Side-chain changes in a nanobody against ribosomal protein uS10

The target is uS10, a protein of the small ribosomal subunit. The site considered here is a stretch of beta strand and a neighbouring helix, offering backbone for hydrogen bonds and hydrophobic side chains bordered by polar and charged ones.

Target sequence: MSSKARIKLTGRDVQKLDELCKQIKDIAEKFGVSVKGPVPMPTKRLRIPVLKTPNGSGTGHGNATWDHWEMRIHKRLLDVGADQRTLRYIMKIEIPEDVNIQIQLIE

Starting nanobody, numbered sequentially rather than by an antibody scheme: EVQLVESGGGLVQPGGSLTLSCAASGFTVSNYAMAWYRQAPGKKRELVAGIFINGETIYMDSVKGRFTISRDNAKNSVYLQMNSLRAEDTAVYYCATNGGENRGVFSLGGNKGLWGQGTLVTVSS

Predicted complex (target, then binder):
């Protein structure tokens, strides 16, 4: 059967991600199952064009300019032993709306 | 056209059984991790059961021993056999997969990927 479960967490709030990683590690430790990670994965940057505030009080050009808002999507990777009891407890974790947790079985 | 179509929902008494079916078209189910999710009124959508590409299964704790996920590759379909149904099992049940390059992956929260329209299961006396 599979030996490991790879768990990927993504979200905007690093503190929420780290707290969830701690919960997963605590569950694995409780059942004596191996854990590798968490390992940060490359951050995805989302650029959102926004209209800049017009130039100063009546002395600048009337032209609007564009700027960008940056939204960063943080990722964490953990590998835990593929123990069915451990996975069932991980499935019980309450997941915030802004976090996505994905599970993959690997050899 | 890629679709998932759920069927088999309905009204059932506590302790009863239902079999949910999920027919897939436009892709081969054996190449993807497949899952059943459910959403009760006022609740978040939650993973009920999953079947990985290699045939291994996982279940949420409250349905372990009562529900069985299975896959029929010849019919390109996934099933959820539900036994010993309880009132708390009342929900809309969705068949889902994580389309795209991470085919062997599914989400715990059920917020991503390809979904069917859902089938309502009501457990009431």
């Amino acid at each position: 059967m599979s030996s490991k479960a790879r768990i990927k967490l993504t979200g905007r709030d690093v503190q929420k991600l780290d707290e969830l990683c701690k919960q997963i590690k605590d569950i694995a430790e409780k059942f004596g199952v191996s854990v590798k990670g968490p390992v940060p994965m490359p951050t995805k940057r989302l650029r959102i064009p926004v209209l800049k505030t017009p130039n100063g009080s009546g002395t600048g050009h009337g032209n609007a300019t564009w700027d960008h808002w940056e939204m960063r999507i943080h990722k964490r990777l953990l590998d835990v032993g593929a123990d069915q009891r451990t996975l069932r407890y991980i499935m019980k974790i309450e997941i915030p709306e802004d976090v996505n947790i994905q599970i993959q079985l690997i050899e | 056209e890629v679709q998932l179509v759920e069927s088999g929902g309905g009204l059932v008494q506590p302790g009863g059984s239902l079999t949910l079916s999920c027919a897939a078209s436009g892709f081969t189910v054996s190449n993807y991790a497949m899952a059943w999710y459910r959403q009760a009124p006022g609740k978040k959508r939650e993973l009920v059961a999953g079947i990985f590409i290699n045939g291994e299964t996982i279940y949420m704790d409250s349905v372990k021993g009562r529900f069985t996920i299975s896959r029929d590759n010849a019919k390109n379909s996934v099933y959820l056999q539900m036994n010993s149904l309880r009132a708390e099992d009342t929900a809309v049940y969705y068949c889902a997969t994580n389309g795209g390059e991470n085919r062997g992956v599914f989400s715990l929260g059920g917020n991503k990927g390809l979904w069917g329209q859902g089938t309502l299961v009501t457990v009431s006396s």

All structures and binding effects below are model predictions, and experiments might show something different.

At the start, the binder's CDR3 pairs its backbone with target I101 and I103, CDR2 reaches target M91 and L105, and framework D61 forms salt bridges with target R88 and K92. Every substitution is in the binder, and each mutant is built on and compared with the incumbent, the best design so far.

The first mutant combines E56G in CDR2 with V105R and G113A in CDR3. E56 rests against target M1 and L105 and hydrogen-bonds to the S2 backbone, V105 lies on target Q102 and Q104, and G113 has no steady contact. The modelled interaction gets weaker, and no reliable pose emerges. Losing the side chain at 56 may contribute, but the three effects cannot be separated.

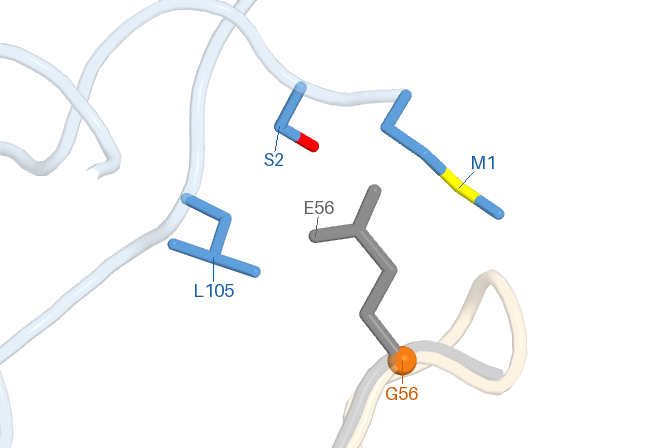
E56G overlaid on the incumbent's pose near target M1, S2 and L105, with the old side chain gray, the new residue orange and the target blue. Each close-up shows one of several predicted models, with close polar atoms joined by dashes; the text counts only contacts that most of the models share.

Next come N54F, N102D and V105I. In CDR2, N54 hydrogen-bonds to target S2; in CDR3, N102 has no stable partner and V105 meets target Q102 and Q104. The modelled interface deteriorates, leaving the binder's placement uncertain. One possible cost is that phenylalanine cannot replace asparagine's side-chain hydrogen bond.

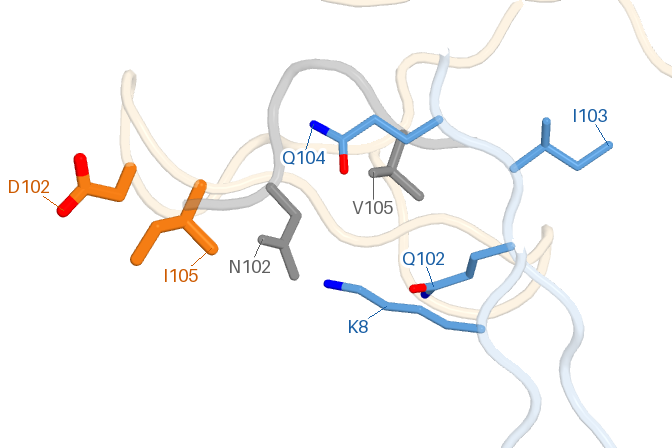
V105I and N102D overlaid on the incumbent's pose, with target K8, Q102, I103 and Q104.

F52T, G104A and V105L all face the target strand. F52 in CDR2 covers target I103 and L105, G104 grazes target I103 and Q104, and V105 sits against the strand's glutamines. The result is a weaker modelled interaction, without a dependable pose. Threonine may be too small and polar to stand in for the ring.

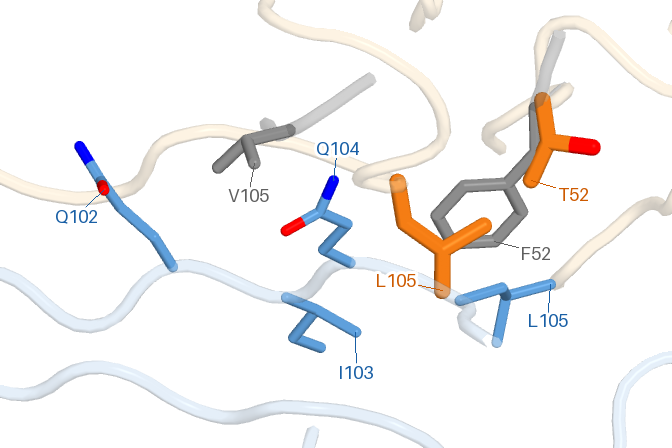
V105L and F52T overlaid on the incumbent's pose along target Q102 to L105.

Another mutant of the starting design carries E56F, G109A and K112E. E56 contacts target M1, S2 and L105, while in CDR3 G109 skims target I95 and K112 skims target N100. The modelled interface improves, and this becomes the incumbent. F56 leaves the target's N-terminus to lie against A82, Q84, L87 and L105, whereas binder A109 and E112 make no steady contact. A ring plausibly suits this largely nonpolar patch better than a carboxylate, though its contribution is not isolated.

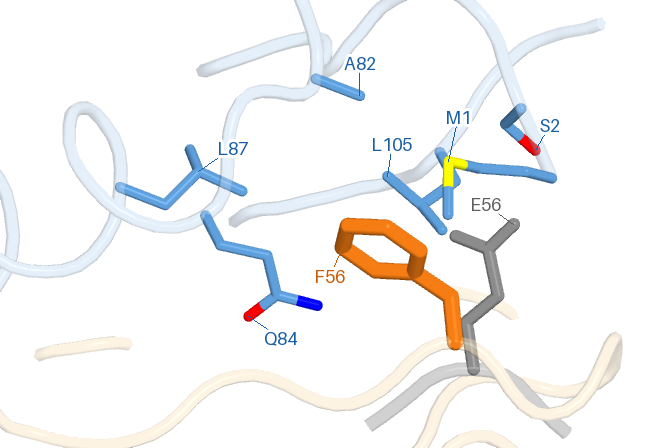
E56F among target M1, S2, A82, Q84, L87 and L105.

On that background, G104A, V105I and S107R alter CDR3. G104 brushes target residues 103 to 105, V105 contacts target Q102 and Q104, and S107 hydrogen-bonds to target N100. The modelled interaction weakens. The pose is unresolved, but three larger residues might crowd the paired backbones.

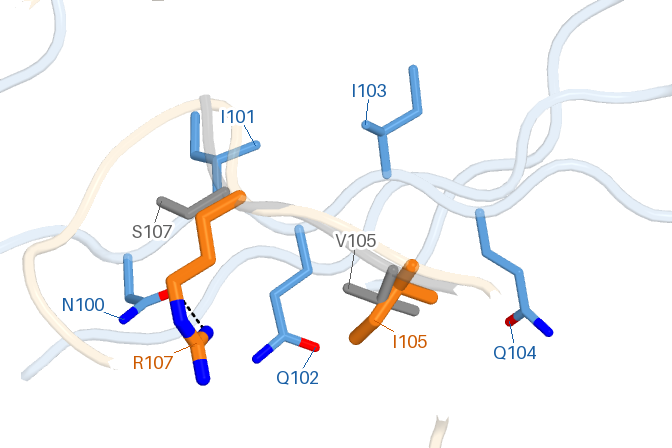
V105I and S107R beside target N100 to Q104.

Y59K and V105Y are tried together. Y59 in CDR2 only grazes target R88 and M91, and V105 still rests on target Q102 and Q104. The modelled interaction gets stronger, so both substitutions carry forward. Y105 spreads across target K8, Q102, I103 and Q104 and hydrogen-bonds to Q104. Binder K59 stays peripheral, and L108 loses contact with target I95. Tyrosine's reach may help, although the lysine could share the credit.

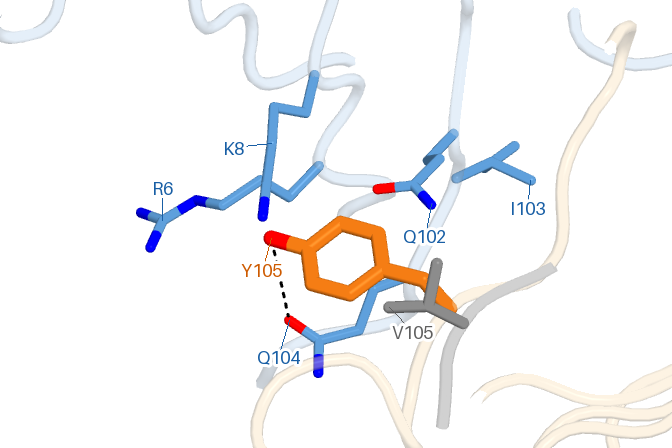
V105Y with target R6, K8, Q102, I103 and Q104.

The next pair, F52I and T57E, lies in CDR2. F52 now contacts target I103, Q104 and L105, and T57 makes a backbone hydrogen bond to target Q84. The modelled interface deteriorates sharply, with no trustworthy pose. A branched side chain may fit the strand less well than a flat ring, and the added charge could also matter.

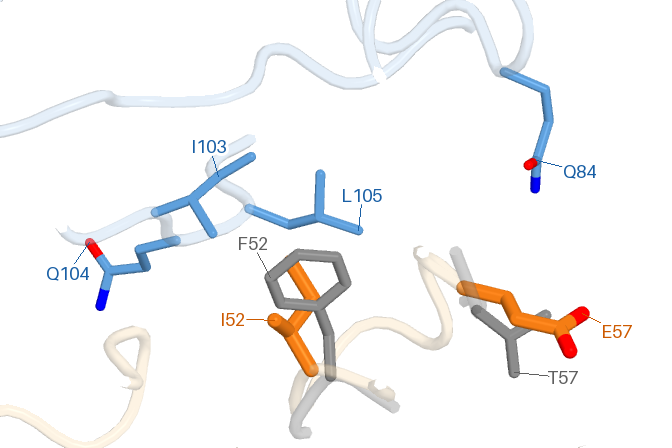
F52I and T57E overlaid on the incumbent's pose, with target Q84, I103, Q104 and L105.

F52L alone replaces the same ring over target I103, Q104 and L105. The modelled interaction becomes much weaker, and the binder cannot be placed reliably. Since leucine is also hydrophobic, the position probably depends on phenylalanine's size and shape.

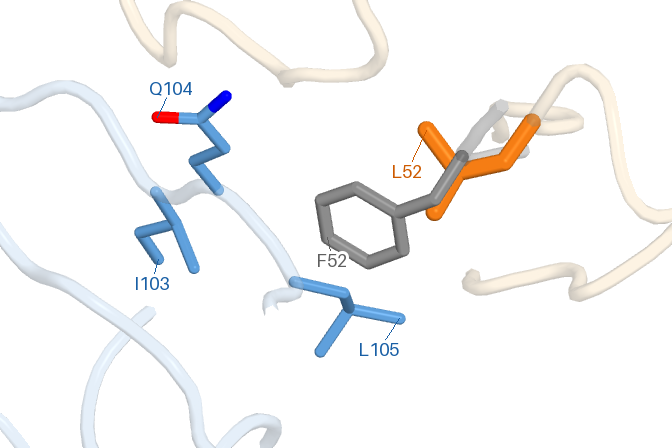
F52L beside target I103, Q104 and L105.

F52R, Y105R and F106R put arginine in place of three aromatic residues. F52 and Y105 cover the target strand, while F106 leans on target I103 and pairs with its backbone. A large deterioration of the modelled interface follows. No clear pose is available, but charges near target I103 and L105 would probably be costly to bury.

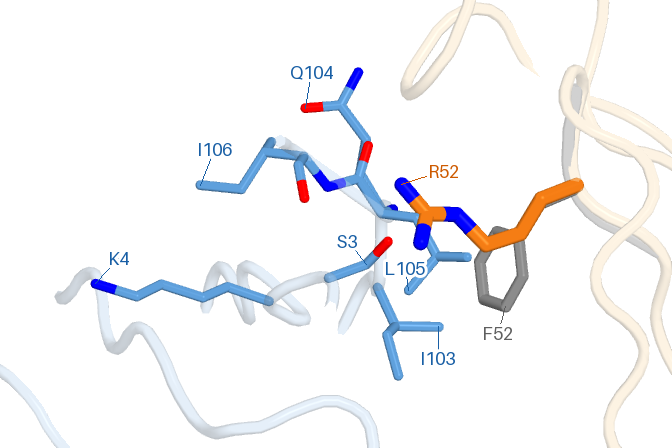
F52R overlaid on the incumbent's pose, with target S3, K4 and I103 to I106.

Another combination is F56G, N98L and Y105R. Here F56 touches target Q84 and L105, N98 in CDR3 skims target Q102, and Y105 spans target K8 and Q102 to Q104. The modelled interaction is far weaker and its geometry uncertain. Removing rings from both loops likely sacrifices packing.

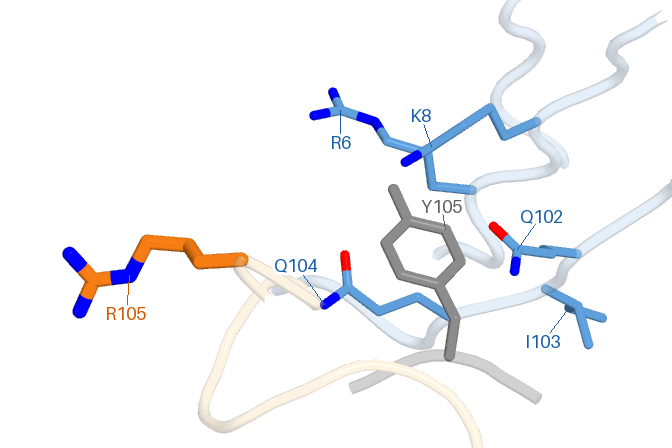
Y105R overlaid on the incumbent's pose near target R6, K8 and Q102 to Q104.

F56Y, G104S and Y105I change the ring on target Q84 and L105, the glycine brushing the strand, and the tyrosine bonded to target Q104. The modelled interface deteriorates greatly. Without a credible pose, the loss cannot be assigned among the new hydroxyls and the isoleucine.

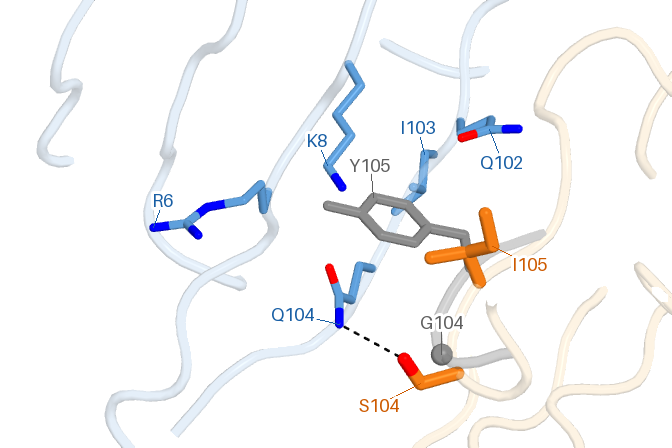
Y105I and G104S with target R6, K8 and Q102 to Q104.

K59Y is then joined with N98L and Y105R. K59 lightly touches target R88 and M91, and N98 target Q102, whereas Y105 lies broadly across the strand. The modelled interaction weakens markedly, and no settled pose results. Arginine at 105 may be unwelcome near target R6 and K8, though it is never tested alone.

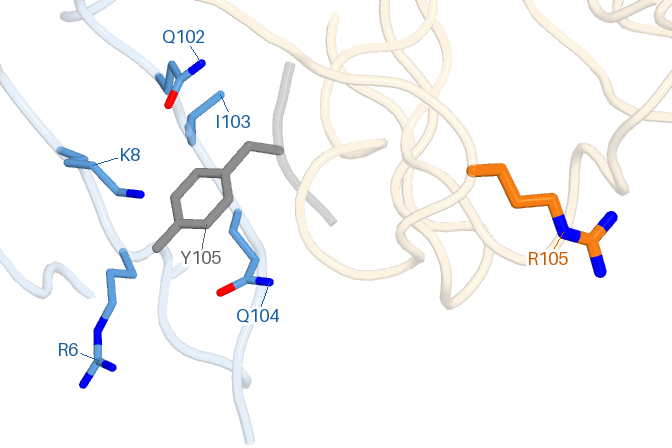
Y105R laid onto the incumbent's pose, showing target R6, K8 and Q102 to Q104.

Y105L changes only the residue that covers target K8 and Q102 to Q104 and hydrogen-bonds to Q104. The modelled interaction gets much weaker, with the binder's position in doubt. In this background, leucine apparently fits the mostly polar surface less well than tyrosine.

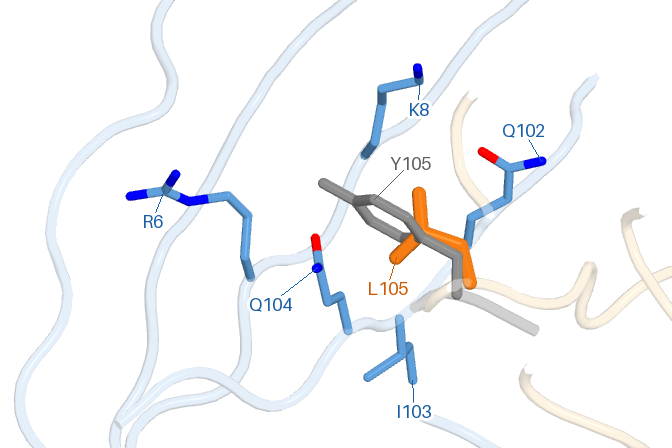
Y105L beside target R6, K8 and Q102 to Q104.

F52H, N98D and F106V come next. F52 lies over target I103 to L105, N98 just reaches target Q102, and F106 meets target I103 through packing and backbone pairing. The modelled interface deteriorates severely, and the pose is unreliable. Histidine may be too small and polar a ring for position 52, but its companions could contribute.

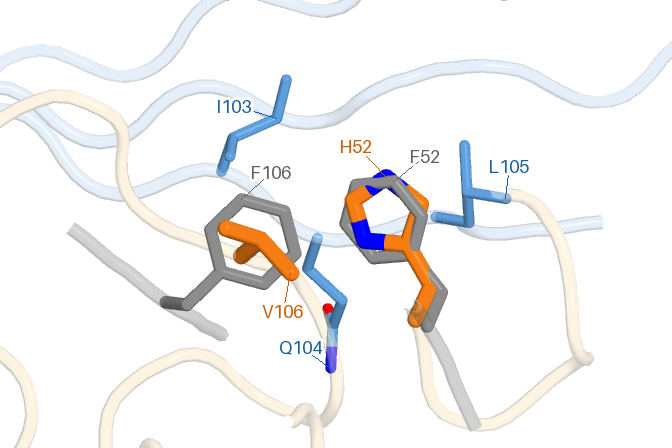
F52H and F106V overlaid on the incumbent's pose, with target I103, Q104 and L105.

E112K restores a starting residue, removing a glutamate that in this incumbent hydrogen-bonds to target N100 and Q102. The modelled interaction is essentially unchanged, and the incumbent keeps E112. Lysine finds no steady partner, suggesting that those bonds add little, perhaps because water serves equally well.

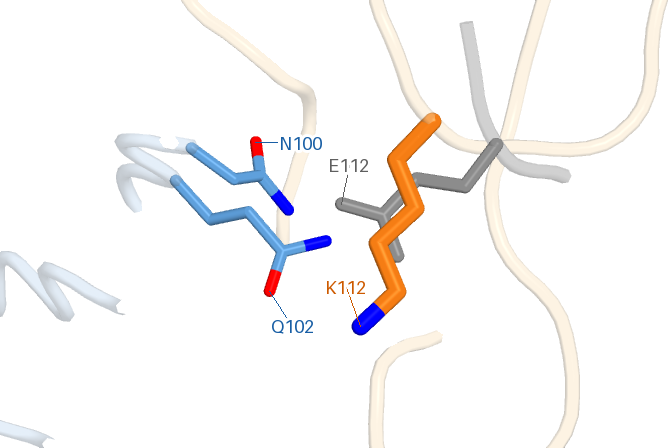
E112K near target N100 and Q102.

F106I replaces the residue that rests on target I103 and pairs with its backbone. The modelled interface improves, giving a new incumbent. Isoleucine keeps the backbone bond but gives up the local packing. Elsewhere, binder F56 gains target L87, binder L108 gains target M91 and I95, and binder E112 loses its hydrogen bonds. Isoleucine's shape may let the surrounding hydrophobic residues settle closer.

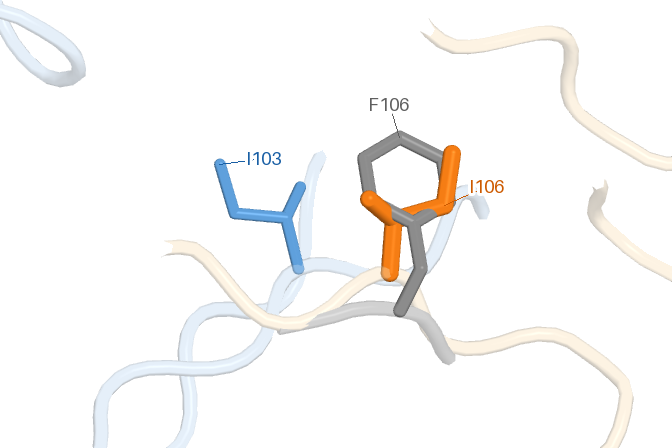
F106I beside target I103.

K59Y, Y105V and G113A are made on this design. K59 grazes target R88 and M91, Y105 covers target K8 and Q102 to Q104, and G113 lacks a steady contact. The modelled interaction gets stronger, and all three are kept. V105 touches only target Q102 and Q104, Y59 remains marginal, and A113 has no stable partner. Binder T57 gains a hydrogen bond to target Q84 and binder N111 now meets target N100, while binder F52 loses target Q104. Contacts at the substituted positions do not explain the gain; a small shift of both loops might.

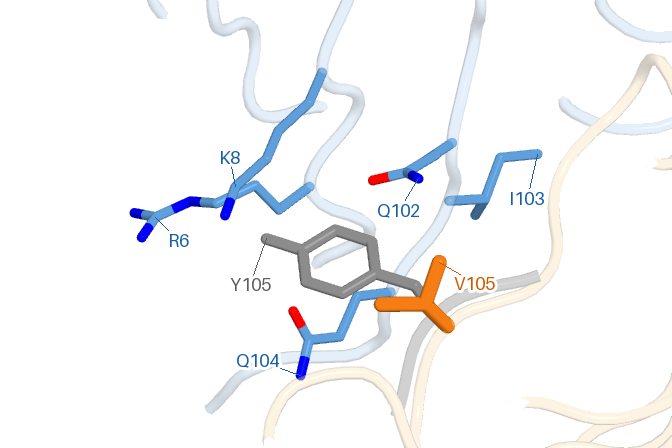
Y105V with target R6, K8 and Q102 to Q104.

This mutant is the best overall, with a far stronger modelled interaction than the start and a confidently predicted interface. It differs from the start by E56F, F106I, G109A, K112E and G113A.

Final sequence: EVQLVESGGGLVQPGGSLTLSCAASGFTVSNYAMAWYRQAPGKKRELVAGIFINGFTIYMDSVKGRFTISRDNAKNSVYLQMNSLRAEDTAVYYCATNGGENRGVISLAGNEALWGQGTLVTVSS

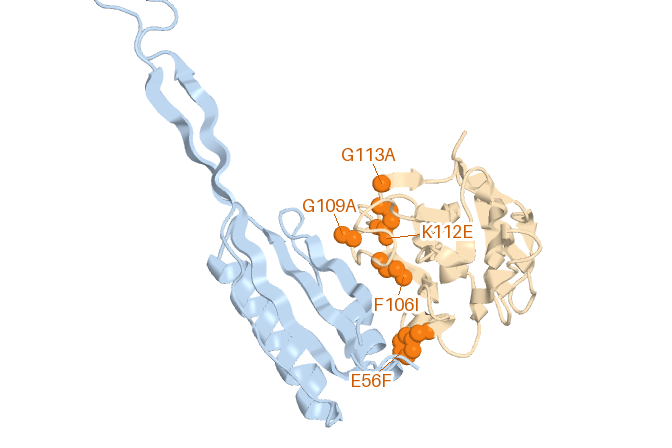
The final complex, with the target pale blue, the binder pale orange and side chains that differ from the start as orange spheres.

The predictions favor a binder that pairs with the target strand and covers the hydrophobic surface between strand and helix. Binder positions 106 and 108 supply backbone bonds to target I103 and I101, with isoleucine preferred to phenylalanine at 106 and leucine at 108 reaching target I90, M91 and I95. Phenylalanine is favored at 52, over target I103 and L105, and, on less direct evidence, at 56, toward target L87. Binder L47 and I58 against target M91, and D61 opposite target R88 and K92, complete the interface but are never varied.

Binder position 105 seems to depend on context: valine and tyrosine each appear in improved mutants, whereas every mutant with leucine, isoleucine or arginine there fares worse. The predictions also argue against replacing binder F52 and, only from combined substitutions, against glycine at 56 or enlarging G104. They are largely indifferent to glutamate or lysine at binder position 112.